Side-chain changes in a minibinder against a bacterial tetratricopeptide repeat protein

The target, a bacterial tetratricopeptide repeat protein, had this sequence: MPASWDQNKFDRWQELRKRLKECKRAKEYAQVIEVARTIIDLDKEAPFICIMTPLFYKEIGAAYEKLGDLSEAIRNYQISLNGFKKHRESNETNKPDDWLKDIHSLSKKIERL

The starting design was an 82-residue minibinder: NEEELEEEFRISKQELKKIIEKFKKPGEKEAAESILDWAEEQLEEYKSSKDKEEYKEELEEVRKFMEEYAEILEKKLKEEKQ

The two are predicted to dock like this:
């Protein structure tokens, strides 16, 4: 974890997440992909450990699925799944099973595509 | 269910708040307080939403984030660099 907090980056992150919700609600799936990728890039620079990065890869996968690009959907879902697995393996959490549901759901989704 | 999800969320938020109160470094306290403010915004959006199923997964993800962040901060409080 970095030694200092970057409030400007957290503010941008909150703004982008709000945009992501708006794009999802409006079913603008190409924009969902663009916004989620921007958030992932921001997470790489942010001091809060990128805990949520696998969730944004899941969003990209879902958007590609809606657009009918199944190969990109599978690729991004797999990145998300790998991220959740690494998160669970490397962390000693209070609730280690919290991410297990996401892992199982993604695994089933990928198999059926 | 909605009641159960909201209760778990409040518990996680309270746990994080307790850990923040133990911090003496201003930068880390400010970061944790920003996360709490963000979490409250997400809860209010969920509660006011007409389509709670759409926001349910997002609220659960925010709860998980608070739990993990609280654990990281608690470790940091107890284990300084050797």
């Amino acid at each position: 974890m970095p030694a200092s907090w970057d409030q400007n980056k957290f503010d941008r992150w909150q703004e982008l997440r709000k945009r992501l919700k708006e794009c999802k609600r409006a079913k603008e799936y190409a924009q969902v992909i663009e916004v989620a990728r921007t958030i992932i890039d921001l997470d790489k620079e942010a001091p809060f450990i990128c805990i949520m990065t696998p969730l944004f890869y899941k969003e990209i996968g879902a958007a590609y699925e809606k657009l009918g690009d199944l190969s990109e959907a599978i690729r991004n879902y797999q990145i998300s799944l790998n991220g959740f697995k690494k998160h669970r393996e490397s962390n000693e959490t209070n609730k280690p099973d919290d991410w297990l549901k996401d892992i199982h759901s993604l695994s089933k989704k990928i198999e059926r595509l | 269910n909605e009641e159960e999800l909201e209760e778990e969320f409040r518990i996680s938020k309270q746990e994080l708040k307790k850990i923040i109160e133990k911090f003496k470094k201003p930068g880390e306290k400010e970061a944790a307080e920003s996360i709490l403010d963000w979490a409250e915004e997400q809860l209010e959006e969920y509660k006011s939403s007409k389509d709670k199923e759409e926001y349910k997964e997002e609220l659960e993800e925010v709860r998980k984030f608070m739990e993990e962040y609280a654990e990281i901060l608690e470790k940091k409080l107890k284990e300084e660099k050797q």

The binder met the target through its second and third helices. Helix 2 lay against target W5, F10 and W13, near the basic R17 and K21. Helix 3 crossed the target's hydrophobic I51, M52 and L55 and reached a stretch containing T93, K95, D98, W99 and D102. All structures were modelled, and every verdict on binding comes from a computed assessment of the interface, not from an experiment.

(1) The first variant was E61H/E67D, in helix 3, where E61 had rested against target L55 and E67 against K95. It ranked better, and both swaps were kept. H61 retained L55, reached W99 and hydrogen-bonded to target D102, whereas D67 sat near the like-charged D98. Histidine offers both a flat ring and a hydrogen-bond donor, making it the likelier contributor, although the swaps were not separated.

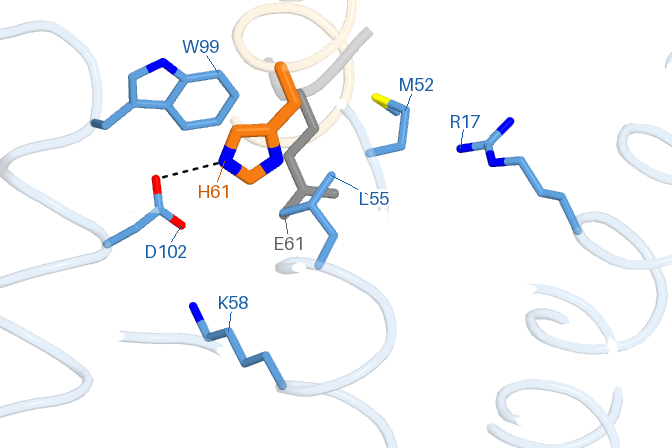
E61H among target M52, L55, W99 and D102, with the old side chain in gray, the new one in orange and target residues in blue. Dashes in these pictures mark polar contacts in a single prediction; a bond that most other predictions lack is treated as absent in the text.

(2) A31Q/E45K altered helix 2, where A31 touched target W5 and E45 only grazed K21. The ranking held level, and the variant was set aside. Q31 added contact with target F48, while K45 found no lasting partner. The glutamate at 45 had probably contributed little.

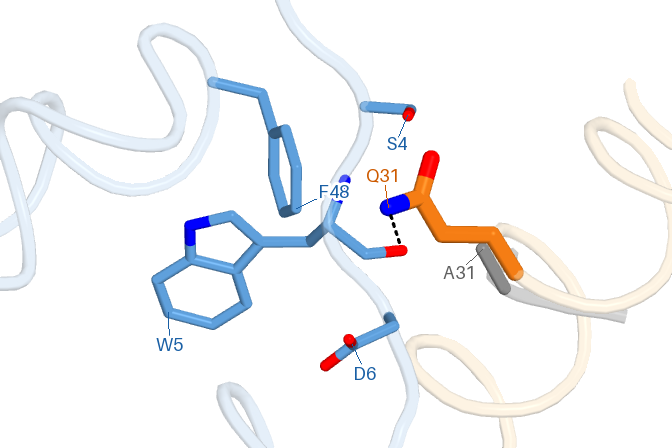
A31Q near target W5 and F48.

(3) A31R/E68Y replaced the alanine beside target W5 and a helix 3 glutamate that touched I51 and hydrogen-bonded to H87, N91 and W99. This ranked about the same and was not kept. R31 stayed against W5, and Y68 lay on target F48 and I51. The new hydrophobic contact may have roughly repaid the lost hydrogen bonds.

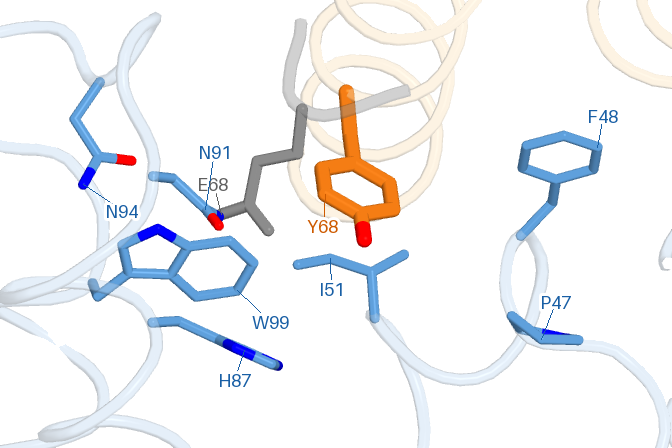
E68Y with target F48, I51, H87, N91 and W99.

(4) In A31W/W38Y/E58Y, the outgoing A31 had touched target W5, W38 had covered F10, W13 and Q14, and E58 had formed salt bridges with R17 and K21. The variant ranked far worse and was dropped. Its complex could not be modelled reliably, leaving no contacts to interpret. Crowding at 31 and the loss of an acid facing two basic residues were both possible causes.

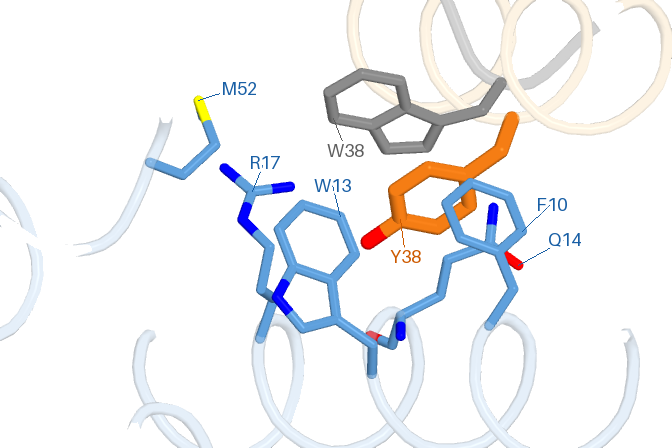
W38Y, laid onto the earlier design's pose, beside target F10, W13, Q14 and R17.

(5) F65H/I72N changed two helix 3 residues that touched target I51, with F65 also meeting M52. The pair was expected to hurt binding and was discarded. H65 contacted I49 and I51 but not M52, and N72 made no consistent contact. More polar side chains probably suited this hydrophobic patch poorly.

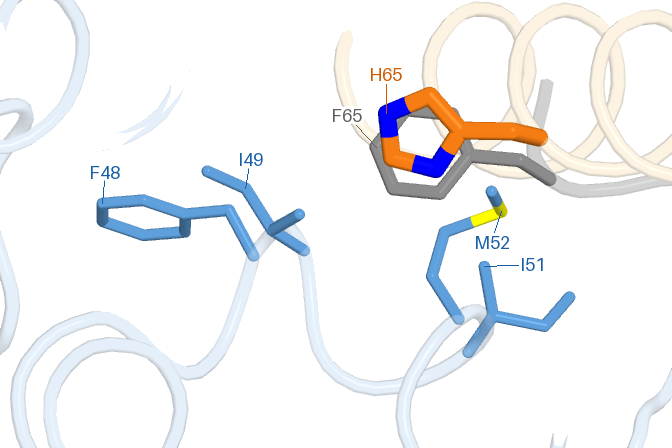
F65H among target F48, I49, I51 and M52.

(6) A31G/E68F again replaced the alanine at target W5 and the glutamate bonded to H87, N91 and W99. It ranked far better, becoming the best design so far. G31 only brushed W5, F68 settled on target F48 and I51, and binder F65 now reached W13. Phenylalanine suits that nonpolar surface, but tyrosine had met the same residues in variant 3 without a gain. Glycine may therefore have mattered too, perhaps by letting the helices sit differently against the target.

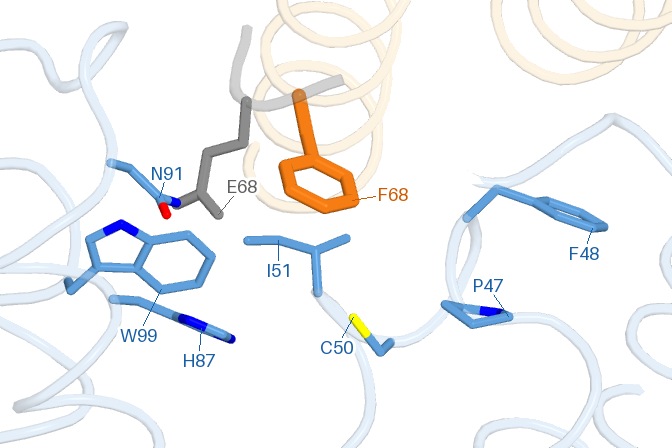
E68F with target F48, I51, N91 and W99.

(7) Next came I19L/E30Q/E71N. I19, in helix 1, had no regular target contact, E30 touched Q7, and E71 lay against T93 and the like-charged E92. The swaps were expected to help, and all three were carried forward. L19 remained out of contact and Q30 stayed on Q7, while N71 hydrogen-bonded to target E92 and binder K75 gained a salt bridge to it. Relief of repulsion at E92 was a plausible explanation.

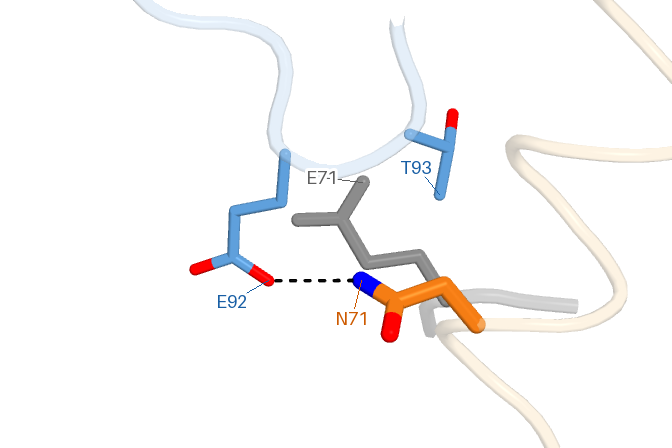
E71N beside target E92 and T93.

(8) E8D/W38Y/K64I involved all three helices. E8 had skimmed target K95, W38 had covered F10, W13, Q14 and R17, and K64 had lain along D98 and W99 while pairing with D102. The ranking was essentially unchanged, so nothing was retained. D8 touched K95, Y38 kept its neighbours and hydrogen-bonded to R17, and I64 gave up the salt bridge but stayed on D98 and W99. Tyrosine thus seemed tolerable at 38, which pointed to the other swaps in variant 4.

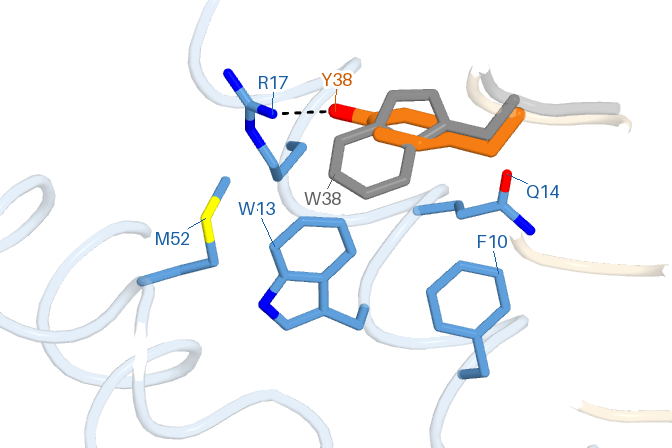
W38Y against target F10, W13, Q14 and R17.

(9) Before Q30T/D67S/K75H, Q30 met target Q7, D67 lightly touched T93 and K95, and K75 formed a salt bridge with E92. This variant ranked worse and was abandoned. T30 hardly reached Q7, S67 grazed T93, and H75 offered E92 only a hydrogen bond. Shorter reach at 30 and the loss of a full charge at 75 could each have contributed.

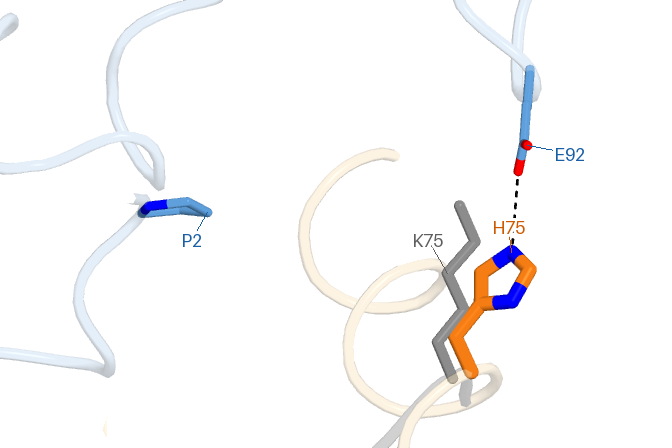
K75H near target P2 and E92.

(10) E28R/K64R/F68Y replaced a glutamate at the edge of target S4 and W5, the lysine paired with D102, and the phenylalanine on F48 and I51. It ranked level with the best design so far, which remained in place. R28 had no stable partner, R64 added a salt bridge to D98, and Y68 preserved the ring's contacts. Either aromatic residue appeared acceptable at 68.

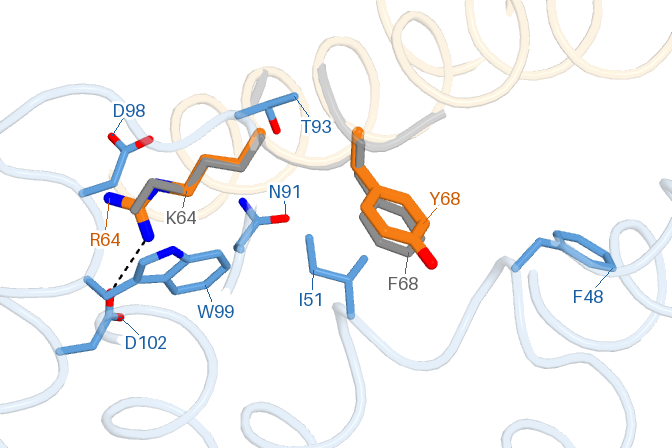
F68Y and K64R with target F48, I51, D98, W99 and D102.

(11) E8M/E60A removed two acids, E8 just within reach of target K95 and E60 paired with K101. The pair was expected neither to help nor to hurt and was not adopted. M8 touched K95 and A60 lost contact, but binder E57 took over the salt bridge to K101, which may have covered the loss.

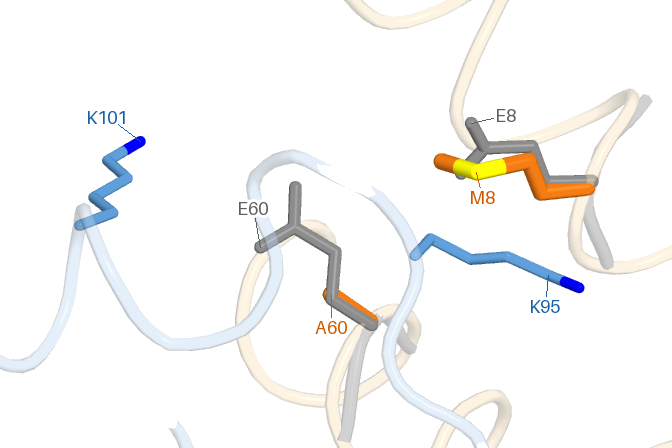
E8M and E60A near target K95 and K101.

(12) In G27I/F65L, the helix 2 glycine had scarcely met target W5, while the phenylalanine had spanned W13, I49, I51 and M52. Again the ranking stayed about the same, and the swaps were left behind. I27 rested on W5, and L65 held only I49 and M52. A gain at one site may have offset a loss at the other.

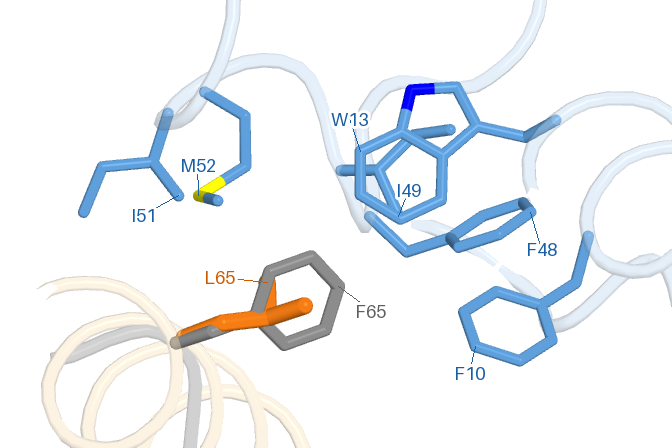
F65L among target W13, I49, I51 and M52.

(13) E8T/I35F changed the glutamate near target K95 and the helix 2 isoleucine lying on W5 and F10. No clear change in rank followed, and neither swap was kept. T8 touched K95, and F35 met the same two aromatic residues as isoleucine had. The site apparently accepted a larger hydrophobic group without rewarding it.

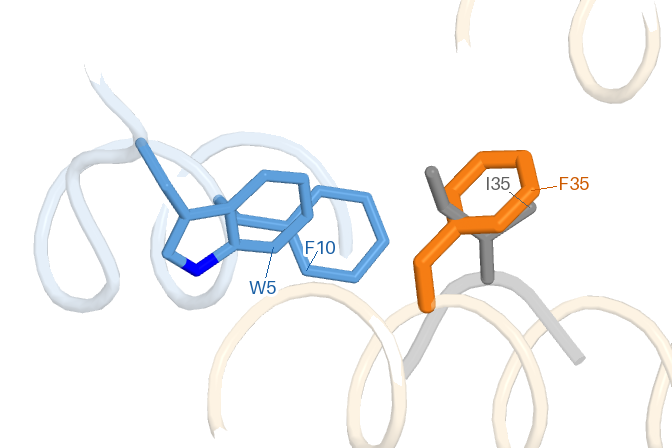
I35F against target W5 and F10.

(14) E8Q/G31S/I72G altered E8 at the fringe of target K95, G31 close to W5 and Q7, and I72 on F48. It ranked worse and was rejected. Q8 made no lasting contact, S31 pressed against W5, and G72 only grazed M1 and P2. With binder F68 also leaving F48, poorer burial of that ring was a likely cost, though serine at 31 may have added to it.

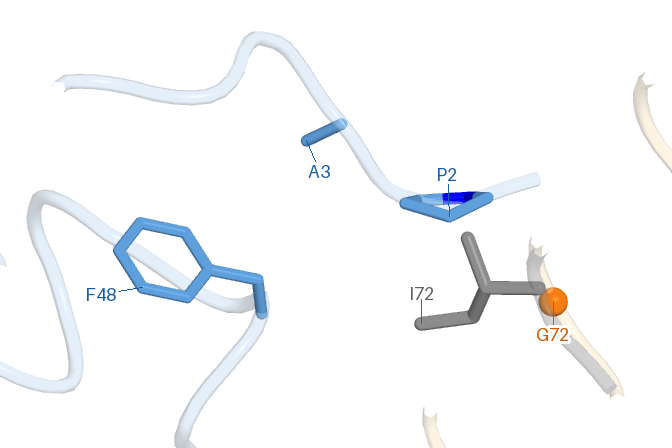
I72G near target P2, A3 and F48.

(15) G31A/I35L restored the starting alanine where glycine had brushed target W5 and Q7, and replaced the isoleucine on W5 and F10. These modest swaps ranked far worse and were dropped. A31 contacted W5 and Q7, L35 kept only F10, and binder Q30 lost Q7. The added methyl group may have disturbed the fit reached in variant 6, but leucine's loss of W5 could also have been responsible.

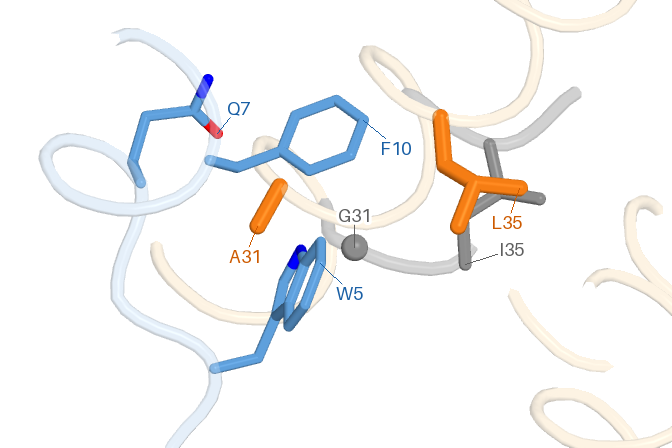
G31A and I35L with target W5, Q7 and F10.

(16) E28D/F65L shortened the acid bordering target S4 and W5 and again replaced the ring spanning W13, I49, I51 and M52. The combination was expected to hurt and was not pursued. D28 lost contact, and L65 only skimmed the hydrophobic patch. Taken with variant 12, this suggested that leucine filled the site less dependably than phenylalanine, with the outcome depending on the accompanying swap.

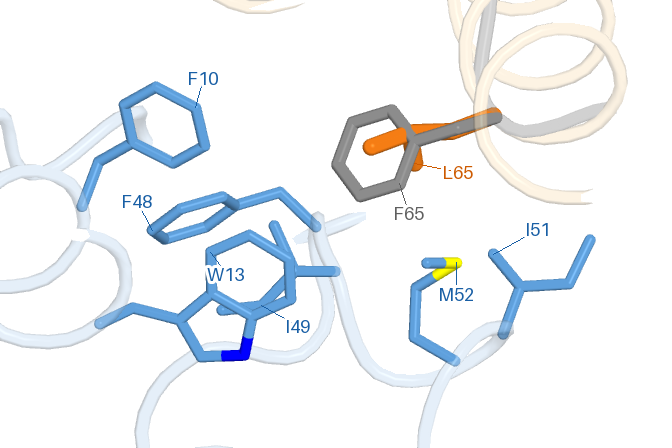
F65L beside target F48, I49, I51 and M52.

(17) Q30G/N71K replaced the glutamine on target Q7 and the asparagine that hydrogen-bonded to E92 and touched T93. The variant ranked far worse and was discarded. G30 lost Q7, yet K71 formed a salt bridge with E92, and the backbone of binder G31 gained hydrogen bonds to W5 and Q7. These contacts did not explain the drop, although consecutive glycines may have loosened helix 2.

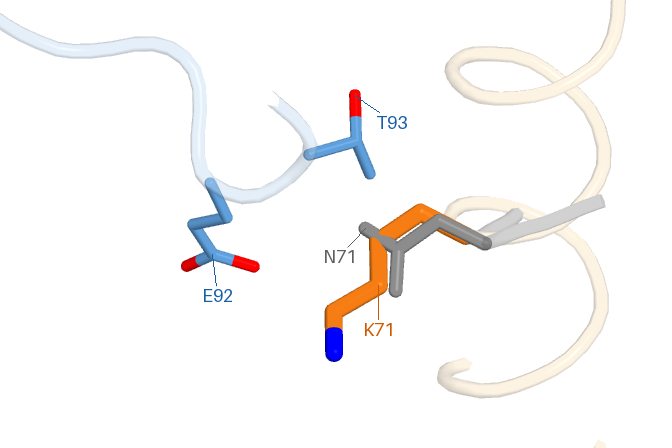
N71K beside target E92 and T93.

(18) In R63F/D67Y, the arginine had paired with target D98 while lying against the like-charged K95, and the aspartate had grazed T93 and K95. The swaps ranked far worse and were not kept. F63 found no regular partner and Y67 touched N94, while binder F68 lost F48 and N71 lost its hydrogen bond to E92. Large rings probably fitted this polar loop badly and may have shifted helix 3.

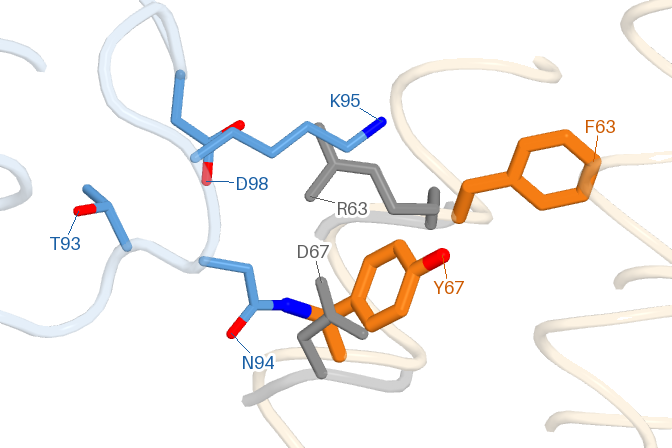
D67Y and R63F near target T93, N94, K95 and D98.

The best design overall was variant 7, carrying I19L/E30Q/A31G/E61H/E67D/E68F/E71N. It ranked far better than the starting design, and its interface was predicted with confidence. Its sequence was: NEEELEEEFRISKQELKKLIEKFKKPGEKQGAESILDWAEEQLEEYKSSKDKEEYKEELEHVRKFMDFYANILEKKLKEEKQ

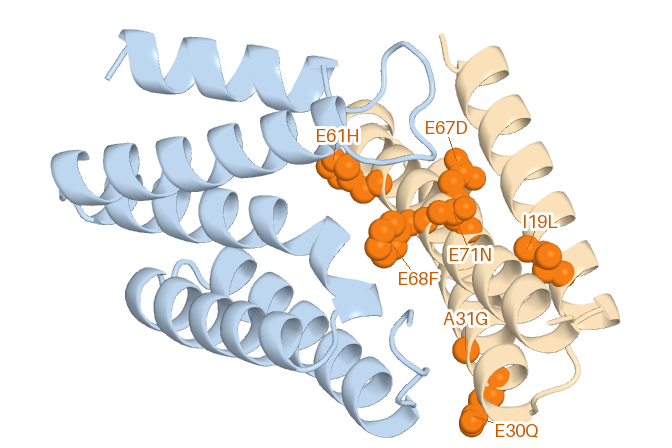
The whole final complex, with the target in pale blue, the binder in pale orange and the side chains that differ from the start as orange spheres.

The predictions favored a hydrophobic centre on both contacting helices. In helix 2, this meant isoleucine or phenylalanine at 35 against target W5 and F10, and tryptophan or tyrosine at 38 over F10, W13 and Q14, with Q30 and G31 beside Q7 and W5. In helix 3, it meant phenylalanine at 65, an aromatic ring at 68 and isoleucine at 72, together covering target F48, I49, I51 and M52.

Around that centre, the preferred design matched the target's polar groups. Binder E58 faced target R17 and K21, H61 bonded to D102, R63 paired with D98, and neutral N71 and basic K75 met E92. Binder positions 8, 45, 60 and 64 appeared more forgiving. The predictions argued against polar residues at 65 and 72, short ones at 30, glycine at 72, large rings at 63 and 67 together, and restoring a side chain at 31 once F68 was in place. Because every variant combined swaps, each of these single-position preferences remains an inference.